Shaping a helical minibinder against molybdenum cofactor biosynthesis protein B

The target, molybdenum cofactor biosynthesis protein B: MVVTCSDTRTEENDASGRAIRELLDREGHAVRLYRIVKDDPEMIRGAIEEGTATPAVEAILINGGTGLTRRDVAFETVDGLLEKRLDGFGELFRFLSYQEIGSAAILSRATAGACKGRLIVSMPGSENAVRLAMERLILPELTHIVSQIQK

The starting 94-residue minibinder: SDDDDNGDSPKGKKNKKFAKKEVKKAEKELKELQKRLDEDDDMDKDVKESRKIMARMLERLIEETKEKIKKNKGMRKAKEAIIFARRMLKKIAQ

Folding the sequences together gives this model.
């Protein structure tokens, strides 16, 4: 499942959501659900609940809403729902971001973990950030992480 | 921005030498961590599994560092990556 958190993006201009879906397809993963939700905690929870209630959904990959503005609620919403965290995921993501964009990486919040038998990931909404997270962290380990969560 | 740091330049030679030494230490620390995680019966099962997953991600970062050394390019990034990897391995090993 792919979720974009944005007050303004549509399917036509959701470059980051498209990038995630294309990278998943290239690696042989099926995208069962794609949603764009507003930067609202209840809408983000609702998308996650839909994903965890869908038997074919094994991972929920969420981009956007990770900044520091009042409307940036996705990181806290997702992190608060995690039953088990991949501690250090955000630190590793910020390190890799630092190597690309320097000190601007201080704004690069990410978290990952398990919720109701699924992998849940929250990442920044920029295309560069989603490509970094997907190519360097998620895709190389996705099948393994999902398998471990389902044991 | 230092991806083209040539391993034959004076700064690149120092970074390459440092990175090679740190890779050897990181590989030893990774192996010891993985063994300890496999043998620890008292650790919470979910904490153990999370740490195993993070260790695999750090293993990949170490391998990428080794590729930069082999290609003789990106020595500053190689040095930075291996320092980070060792710090994270120690943090996970707590």
């Amino acid at each position: 499942m792919v979720v974009t958190c944005s007050d303004t993006r549509t399917e036509e201009n959701d470059a980051s959501g498209r990038a995630i879906r294309e990278l998943l397809d290239r690696e042989g993963h099926a995208v069962r659900l794609y949603r764009i939700v507003k930067d609202d905690p209840e809408m983000i929870r609702g998308a996650i609940e839909e994903g965890t209630a869908t038997p074919a959904v094994e991972a929920i990959l969420i981009n956007g809403g990770t900044g520091l503005t009042r409307r940036d609620v996705a990181f806290e919403t997702v992190d608060g729902l995690l039953e088990k965290r991949l501690d250090g995921f955000g630190e590793l993501f910020r390190f890799l971001s630092y190597q690309e964009i320097g000190s601007a990486a201080i704004l690069s919040r990410a978290t990952a973990g398990a919720c109701k038998g699924r992998l849940i990931v929250s990442m920044p909404g920029s295309e560069n950030a989603v490509r970094l997270a997907m190519e360097r962290l998620i895709l190389p380990e996705l099948t393994h992480i999902v398998s471990q969560i389902q044991k | 921005s230092d991806d083209d740091d040539n391993g034959d330049s004076p700064k690149g030679k120092k970074n390459k030498k440092f990175a090679k030494k740190e890779v050897k230490k990181a590989e030893k620390e990774l192996k010891e961590l993985q063994k300890r995680l496999d043998e620890d019966d008292d650790m919470d099962k979910d904490v153990k599994e999370s740490r195993k997953i993070m260790a695999r991600m750090l293993e990949r970062l170490i391998e990428e560092t080794k590729e930069k050394i082999k290609k003789n390019k990106g020595m500053r990034k190689a040095k930075e990556a291996i320092i980070f990897a060792r710090r994270m391995l120690k943090k996970i090993a707590q």

The site centred on the target's hydrophobic Phe89, Leu92, Phe95 and Leu137, bordered by its charged Lys84, Glu91, Arg136 and Glu141. The binder covered it with its second and third helices. All structures were computed, so every binding effect here is a prediction, not a measurement. Replaced residues always belong to the binder, and the partners they touched to the target.

1. We began with p.Glu49Ser/p.Leu61Tyr. Glu49 had rested against Gln148, and Leu61 against Phe95. Predicted binding took a large step backward from the starting design. No reliable pose emerged; perhaps tyrosine was too bulky or polar beside Phe95.

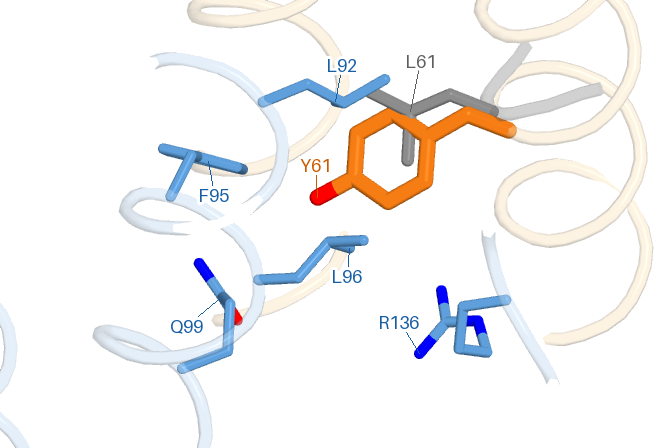
p.Leu61Tyr near target Leu92, Phe95 and Leu96, with old side chains gray, new ones orange and target residues blue. In every panel, a dashed line is a polar contact in that particular model; the text follows the consensus of the predictions, so the two can differ.

2. In p.Leu61Met/p.Phe84Met, both original residues had touched Phe95, and Phe84 also Leu92. The predicted change in binding was a large decrease. The complex could not be modelled confidently. Flexible methionines may have supplied hydrophobicity without the necessary shape.

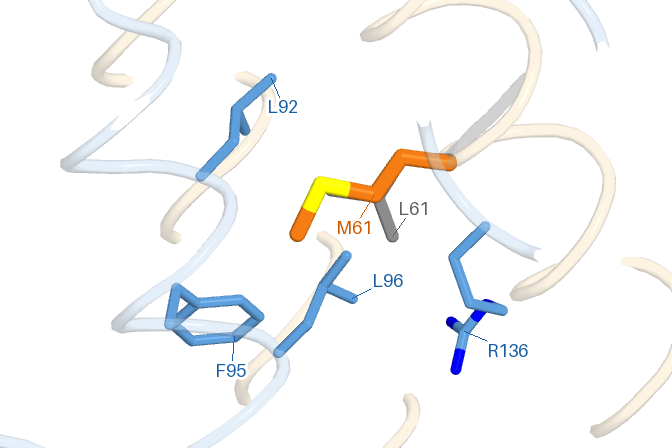
p.Leu61Met near target Leu92, Phe95 and Leu96.

3. Next came p.Arg56Gln/p.Leu61Ile/p.Ala81Leu. Arg56 had paired with Glu141 and touched His144, while the other two met Phe95. This left a much weaker predicted binder, with no dependable placement. Losing a salt bridge or crowding Phe95 could have been responsible.

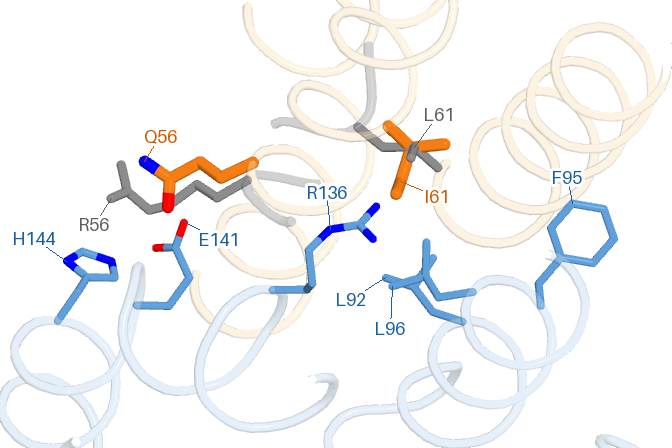
p.Leu61Ile and p.Arg56Gln near target Phe95, Glu141 and His144.

4. With p.Arg60Glu/p.Lys77Ala/p.Ala81Val, we replaced residues that had, respectively, touched Pro140, hydrogen-bonded to Gln99 and contacted Phe95. Modelled binding fell far behind the working design. The pose was uncertain, but a new acid near target Glu141 was plausibly unwelcome.

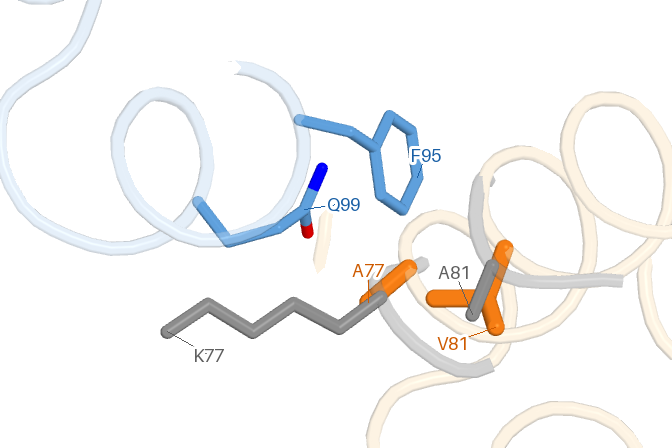
p.Ala81Val and p.Lys77Ala near target Phe95 and Gln99.

5. The variant p.Glu49Lys/p.Met57Asp/p.Leu61Ser altered the contacts with Gln148 and Phe95, along with Met57, which had nestled among Phe89, Leu92, Leu137 and Glu141. Predicted binding decreased sharply, and no convincing pose remained. Burying aspartate among hydrophobic residues, beside another acid, was probably costly.

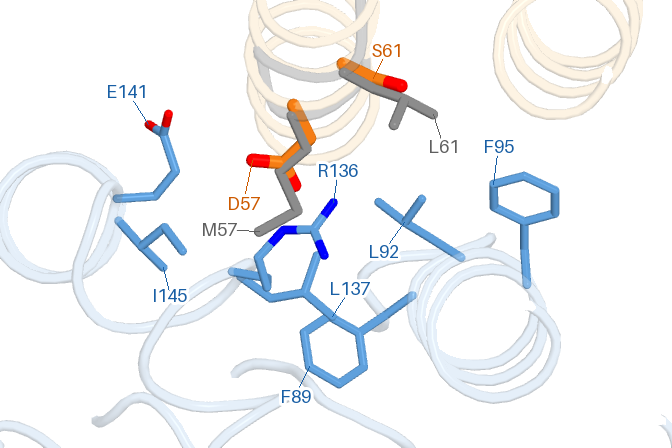
p.Met57Asp and p.Leu61Ser, laid onto the earlier pose, near target Phe89, Leu92 and Phe95.

6. In p.Asp46Glu/p.Met57Ile/p.Glu80Ser, Asp46 had formed a salt bridge with Lys84, Met57 had occupied the central pocket, and Glu80 had touched Phe95. The result was predicted to bind far more weakly. No firm placement was found; isoleucine, branching close to the backbone, may have lacked methionine's reach.

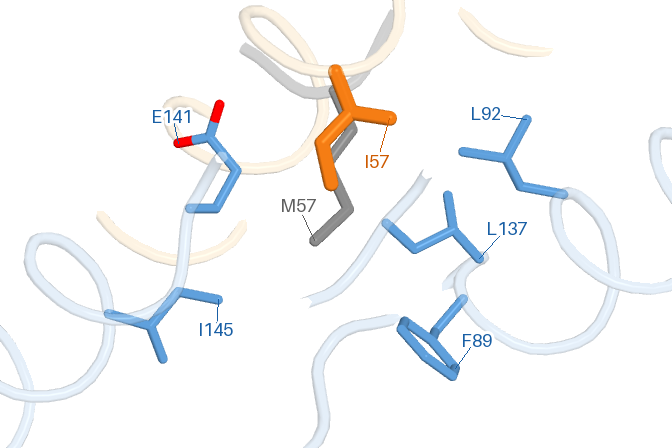
p.Met57Ile near target Phe89, Leu92 and Leu137.

7. We then saw p.Glu64Phe/p.Met88Leu. Glu64 had paired with Arg136, and Met88 had lain against Gly88 and Glu91. In predicted binding, this was a step backward. Phe64 leaned on Arg136 but could not pair with its charge, while Leu88 only grazed Gly88 and Leu92. Either loss might have mattered.

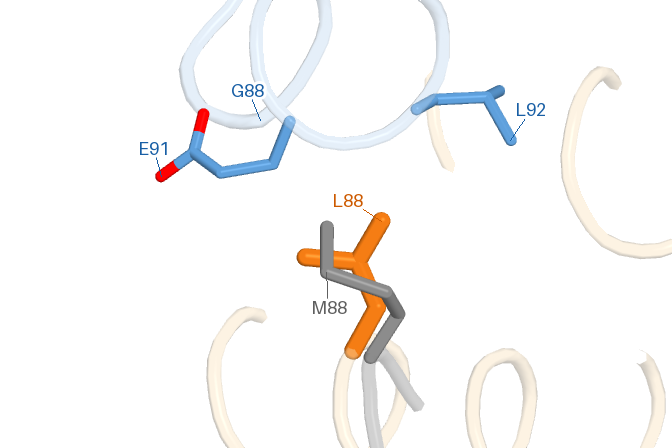
p.Met88Leu near target Gly88, Glu91 and Leu92.

8. In p.Glu49Asp/p.Met57Trp, the old residues had met Gln148 and the central pocket, respectively. Predicted binding increased, and this became the working design. Asp49 hardly reached Gln148. Trp57 kept methionine's partners, added Ile145 and hydrogen-bonded to the backbone of Leu137. Its broad ring probably filled the pocket better while offering an NH donor, although the two replacements arrived together.

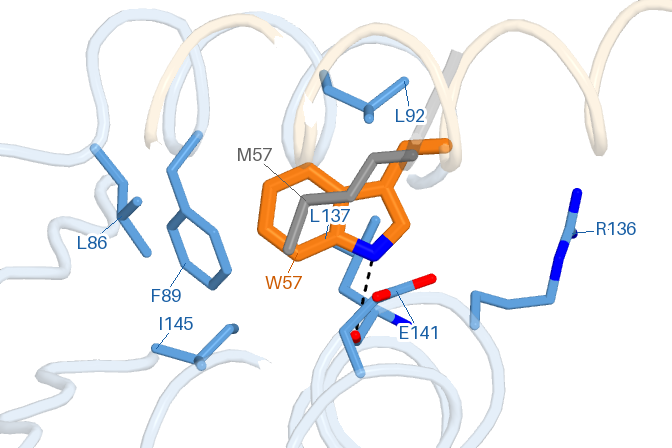
p.Met57Trp near target Phe89, Leu92, Leu137 and Ile145.

9. The variant p.Arg60Phe/p.Leu61Ile/p.Glu64Gln changed Arg60, which touched Pro140 and now paired with Glu141, plus the partners of Phe95 and Arg136. It left a far weaker predicted binder, without a trustworthy pose. Removing two salt bridges was a plausible cause, as was reshaping position 61.

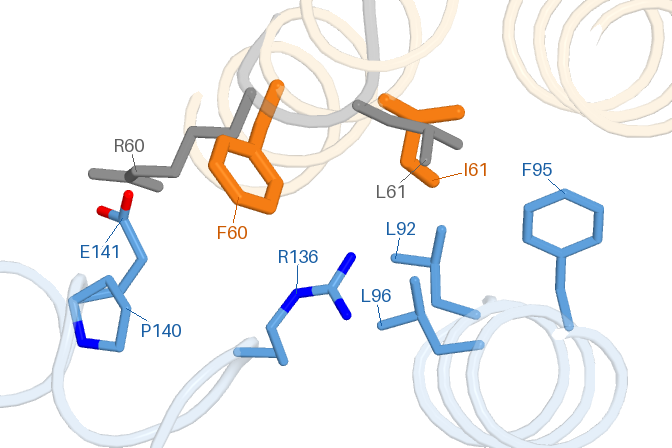
p.Arg60Phe and p.Leu61Ile near target Phe95, Pro140 and Glu141.

10. In p.Glu32Arg/p.Ala55Leu/p.Trp57Met, only the pocket-filling tryptophan had held steady target contacts. Modelled binding slipped behind the working design. Arg32 and Leu55 made no lasting contact, and Met57 lacked both the Ile145 contact and the bond to Leu137. That pointed toward tryptophan's value, since new contacts by neighbouring residues apparently did not compensate.

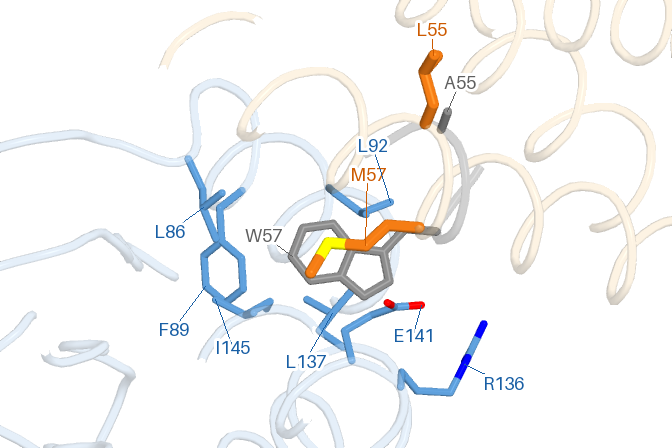
p.Trp57Met and p.Ala55Leu, with target Phe89, Leu137 and Ile145.

11. Next was p.Lys45Glu/p.Ile53Thr/p.Glu64Asp. Lys45 had brushed Gln148, Ile53 had met His144 and Ile145, and Glu64 had paired with Arg136. Predicted binding rose, and all three were carried forward. Glu45 grazed Lys151, Thr53 sat against Leu86 and Ile145, and Asp64 kept the salt bridge. Binder Arg60 gained a hydrogen bond to the backbone of target Pro140. Smaller side chains may have let the helix settle, but no replacement could be singled out.

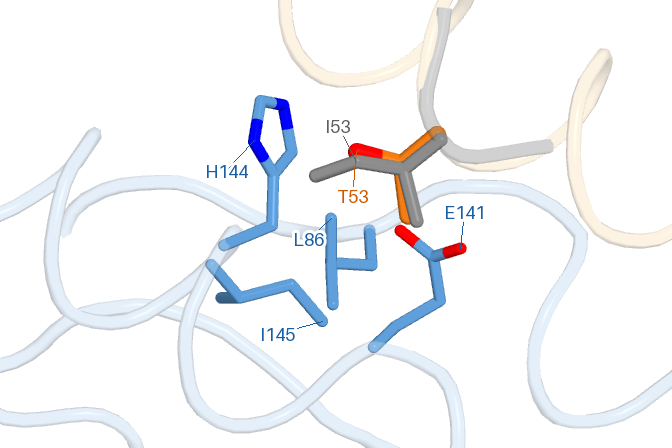
p.Ile53Thr near target Leu86, His144 and Ile145.

12. In p.Met54Glu/p.Ala81Val/p.Phe84Tyr, Met54 had covered Gly88 and Leu92, Ala81 had met Phe95, and Phe84 had touched Glu91, Leu92 and Phe95. This made a much weaker predicted binder. Glu54 hydrogen-bonded to the Gly88 backbone but lost Leu92; Val81 kept Phe95, and Tyr84 kept Leu92 and Phe95. Binder Trp57 lost target Ile145. Polar groups beside the hydrophobic patch may have cost more than new bonds repaid.

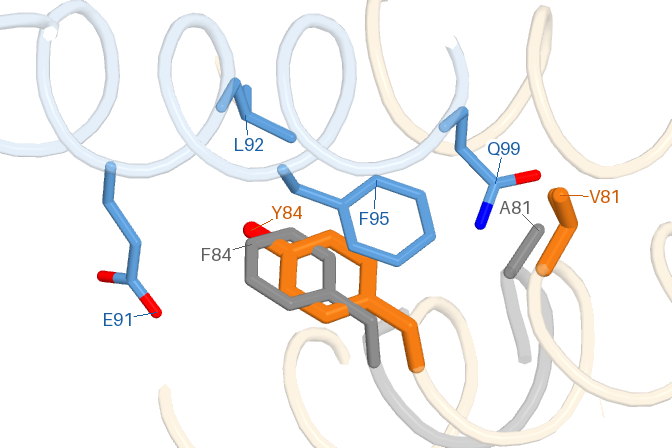
p.Phe84Tyr and p.Ala81Val near target Glu91, Leu92 and Phe95.

13. The variant p.Gln34Met/p.Arg51Lys/p.Thr65Pro changed three residues without steady target contacts. In predicted binding it was an improvement, and it became the working design. The new residues made no steady contact either. Elsewhere, binder Asp49, Thr53 and Glu80 gained contacts with target Gln148, Glu141 and Gln99, while others were lost. The contacts did not readily explain the gain, particularly as proline usually disrupts helices.

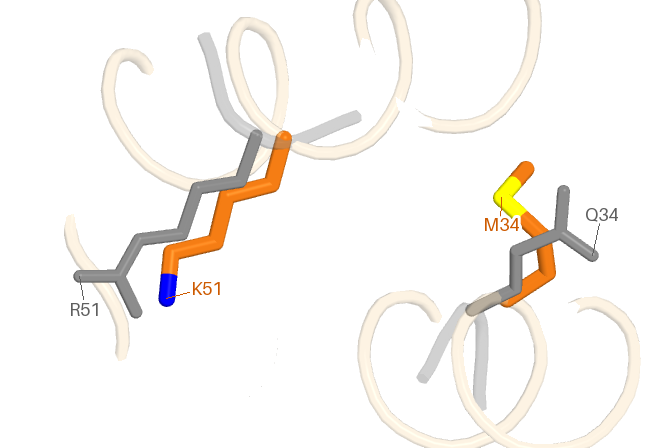
p.Gln34Met and p.Arg51Lys, with no target residue close enough to be drawn.

14. With p.Asp49Glu/p.Trp57Met, the residues facing Gln148 and the pocket returned to their starting identities. Predicted binding decreased. Glu49 still touched Gln148, whereas Met57 again lacked Ile145 and the bond to Leu137, making tryptophan's removal the likelier cause.

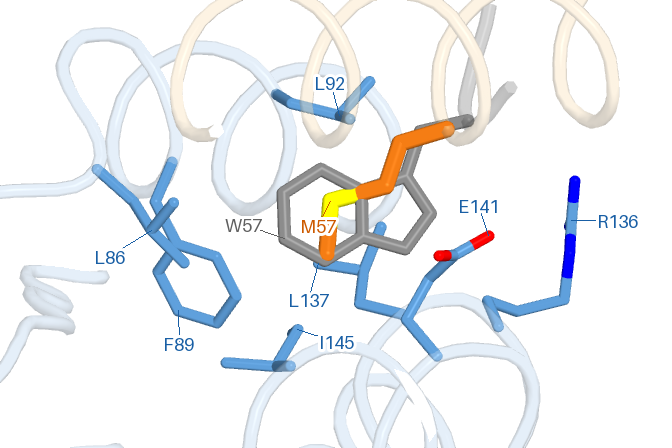
p.Trp57Met near target Phe89, Leu137 and Ile145.

15. In p.Asp49Leu/p.Trp57Thr, the same partners of Gln148 and the pocket were replaced. The binder came out far weaker in the predictions. Leu49 kept Gln148, but Thr57 reached only Leu92, and binder Leu61 lost target Phe95. Threonine probably left the pocket largely empty.

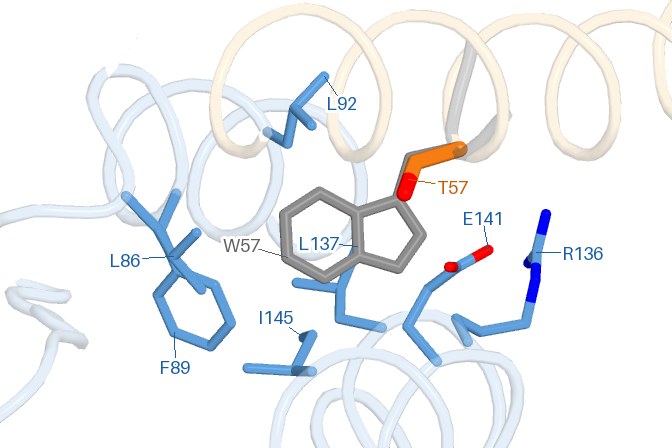
p.Trp57Thr near target Phe89, Leu92 and Leu137.

16. Then came p.Met54Arg/p.Arg56Glu/p.Ala81Asp. Met54 had touched Gly88, Arg56 had bonded with Glu141 and His144, and Ala81 had met Phe95. Expected binding took a large step backward, and the pose was unresolved. Acids facing Glu141 and Phe95 plausibly brought repulsion and a poorly hydrated charge.

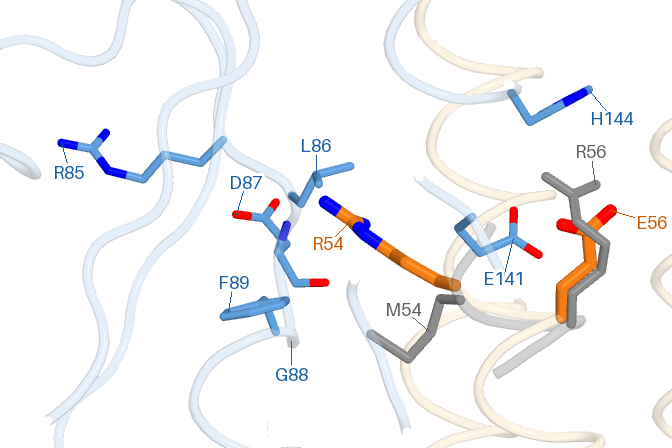
p.Met54Arg and p.Arg56Glu, laid onto the earlier pose, near target Gly88, Glu141 and His144.

17. In p.Ser50Pro/p.Arg56Pro/p.Glu80Pro, Ser50 had skimmed Arg85 through Asp87, Arg56 had held Glu141 and His144, and Glu80 had hydrogen-bonded to Gln99. Predicted binding dropped steeply, with no credible pose. Besides removing those bonds, prolines at these positions may have distorted both contacting helices.

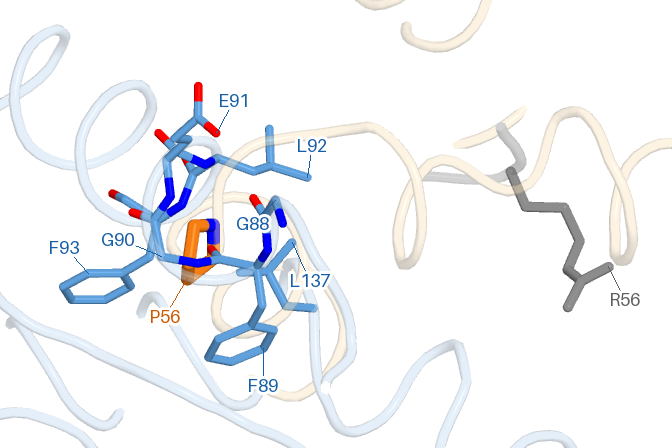
p.Arg56Pro, laid onto the earlier pose, with target Gly88, Phe89 and Leu92.

18. The variant p.Arg56Val/p.Glu80Arg/p.Phe84Met changed the residues that had engaged Glu141 and His144, Gln99, and Leu92 and Phe95, respectively. It left a much weaker predicted binder that could not be placed reliably. Losing the arginine's salt bridge or the aromatic ring could have contributed.

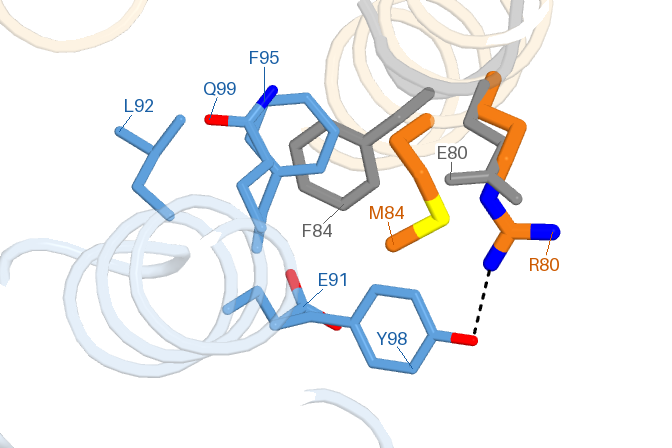
p.Phe84Met and p.Glu80Arg near target Leu92, Phe95 and Gln99.

The best design overall was variant 13, which also carried the replacements from variants 8 and 11. It had a confidently modelled interface and was predicted to bind far better than the starting design.

Its sequence: SDDDDNGDSPKGKKNKKFAKKEVKKAEKELKELMKRLDEDDDMDEDVKDSKKTMARWLERLIEDPKEKIKKNKGMRKAKEAIIFARRMLKKIAQ

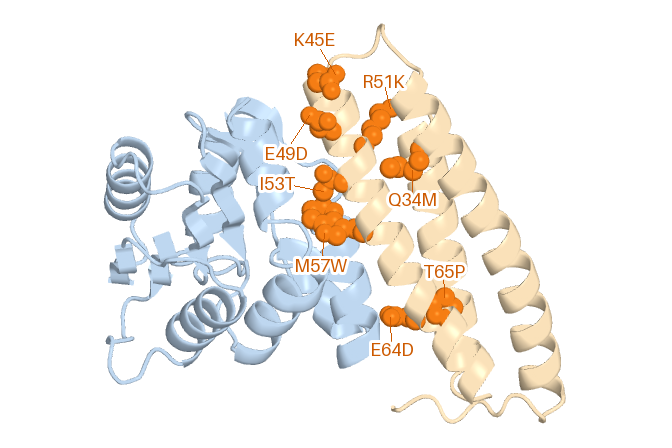
The final complex, with the target pale blue, the binder pale orange and side chains differing from the start as orange spheres.

What, then, did this target want? Most clearly, the predictions favored tryptophan at binder position 57, reaching target Phe89, Leu92, Leu137, Glu141 and Ile145 and bonding to the Leu137 backbone. They also favored keeping binder Leu61, the small Ala81 and the aromatic Phe84 around target Phe95, with Met54 over target Gly88 and the compact Thr53 beside target Ile145.

At the rim, the predictions favored complementary charges: binder Asp46 with target Lys84, arginines at 56 and 60 with target Glu141, an acid at 64 with target Arg136, and binder Lys91 with target Glu91. Binder Lys77 and Glu80 supplied hydrogen bonds to target Gln99.

The predictions argued against small or branched residues at 57, charges against the hydrophobic patch, acids facing target Glu141, and prolines at contacting helical positions. Because replacements always came in groups, these preferences remained inferences about individual residues.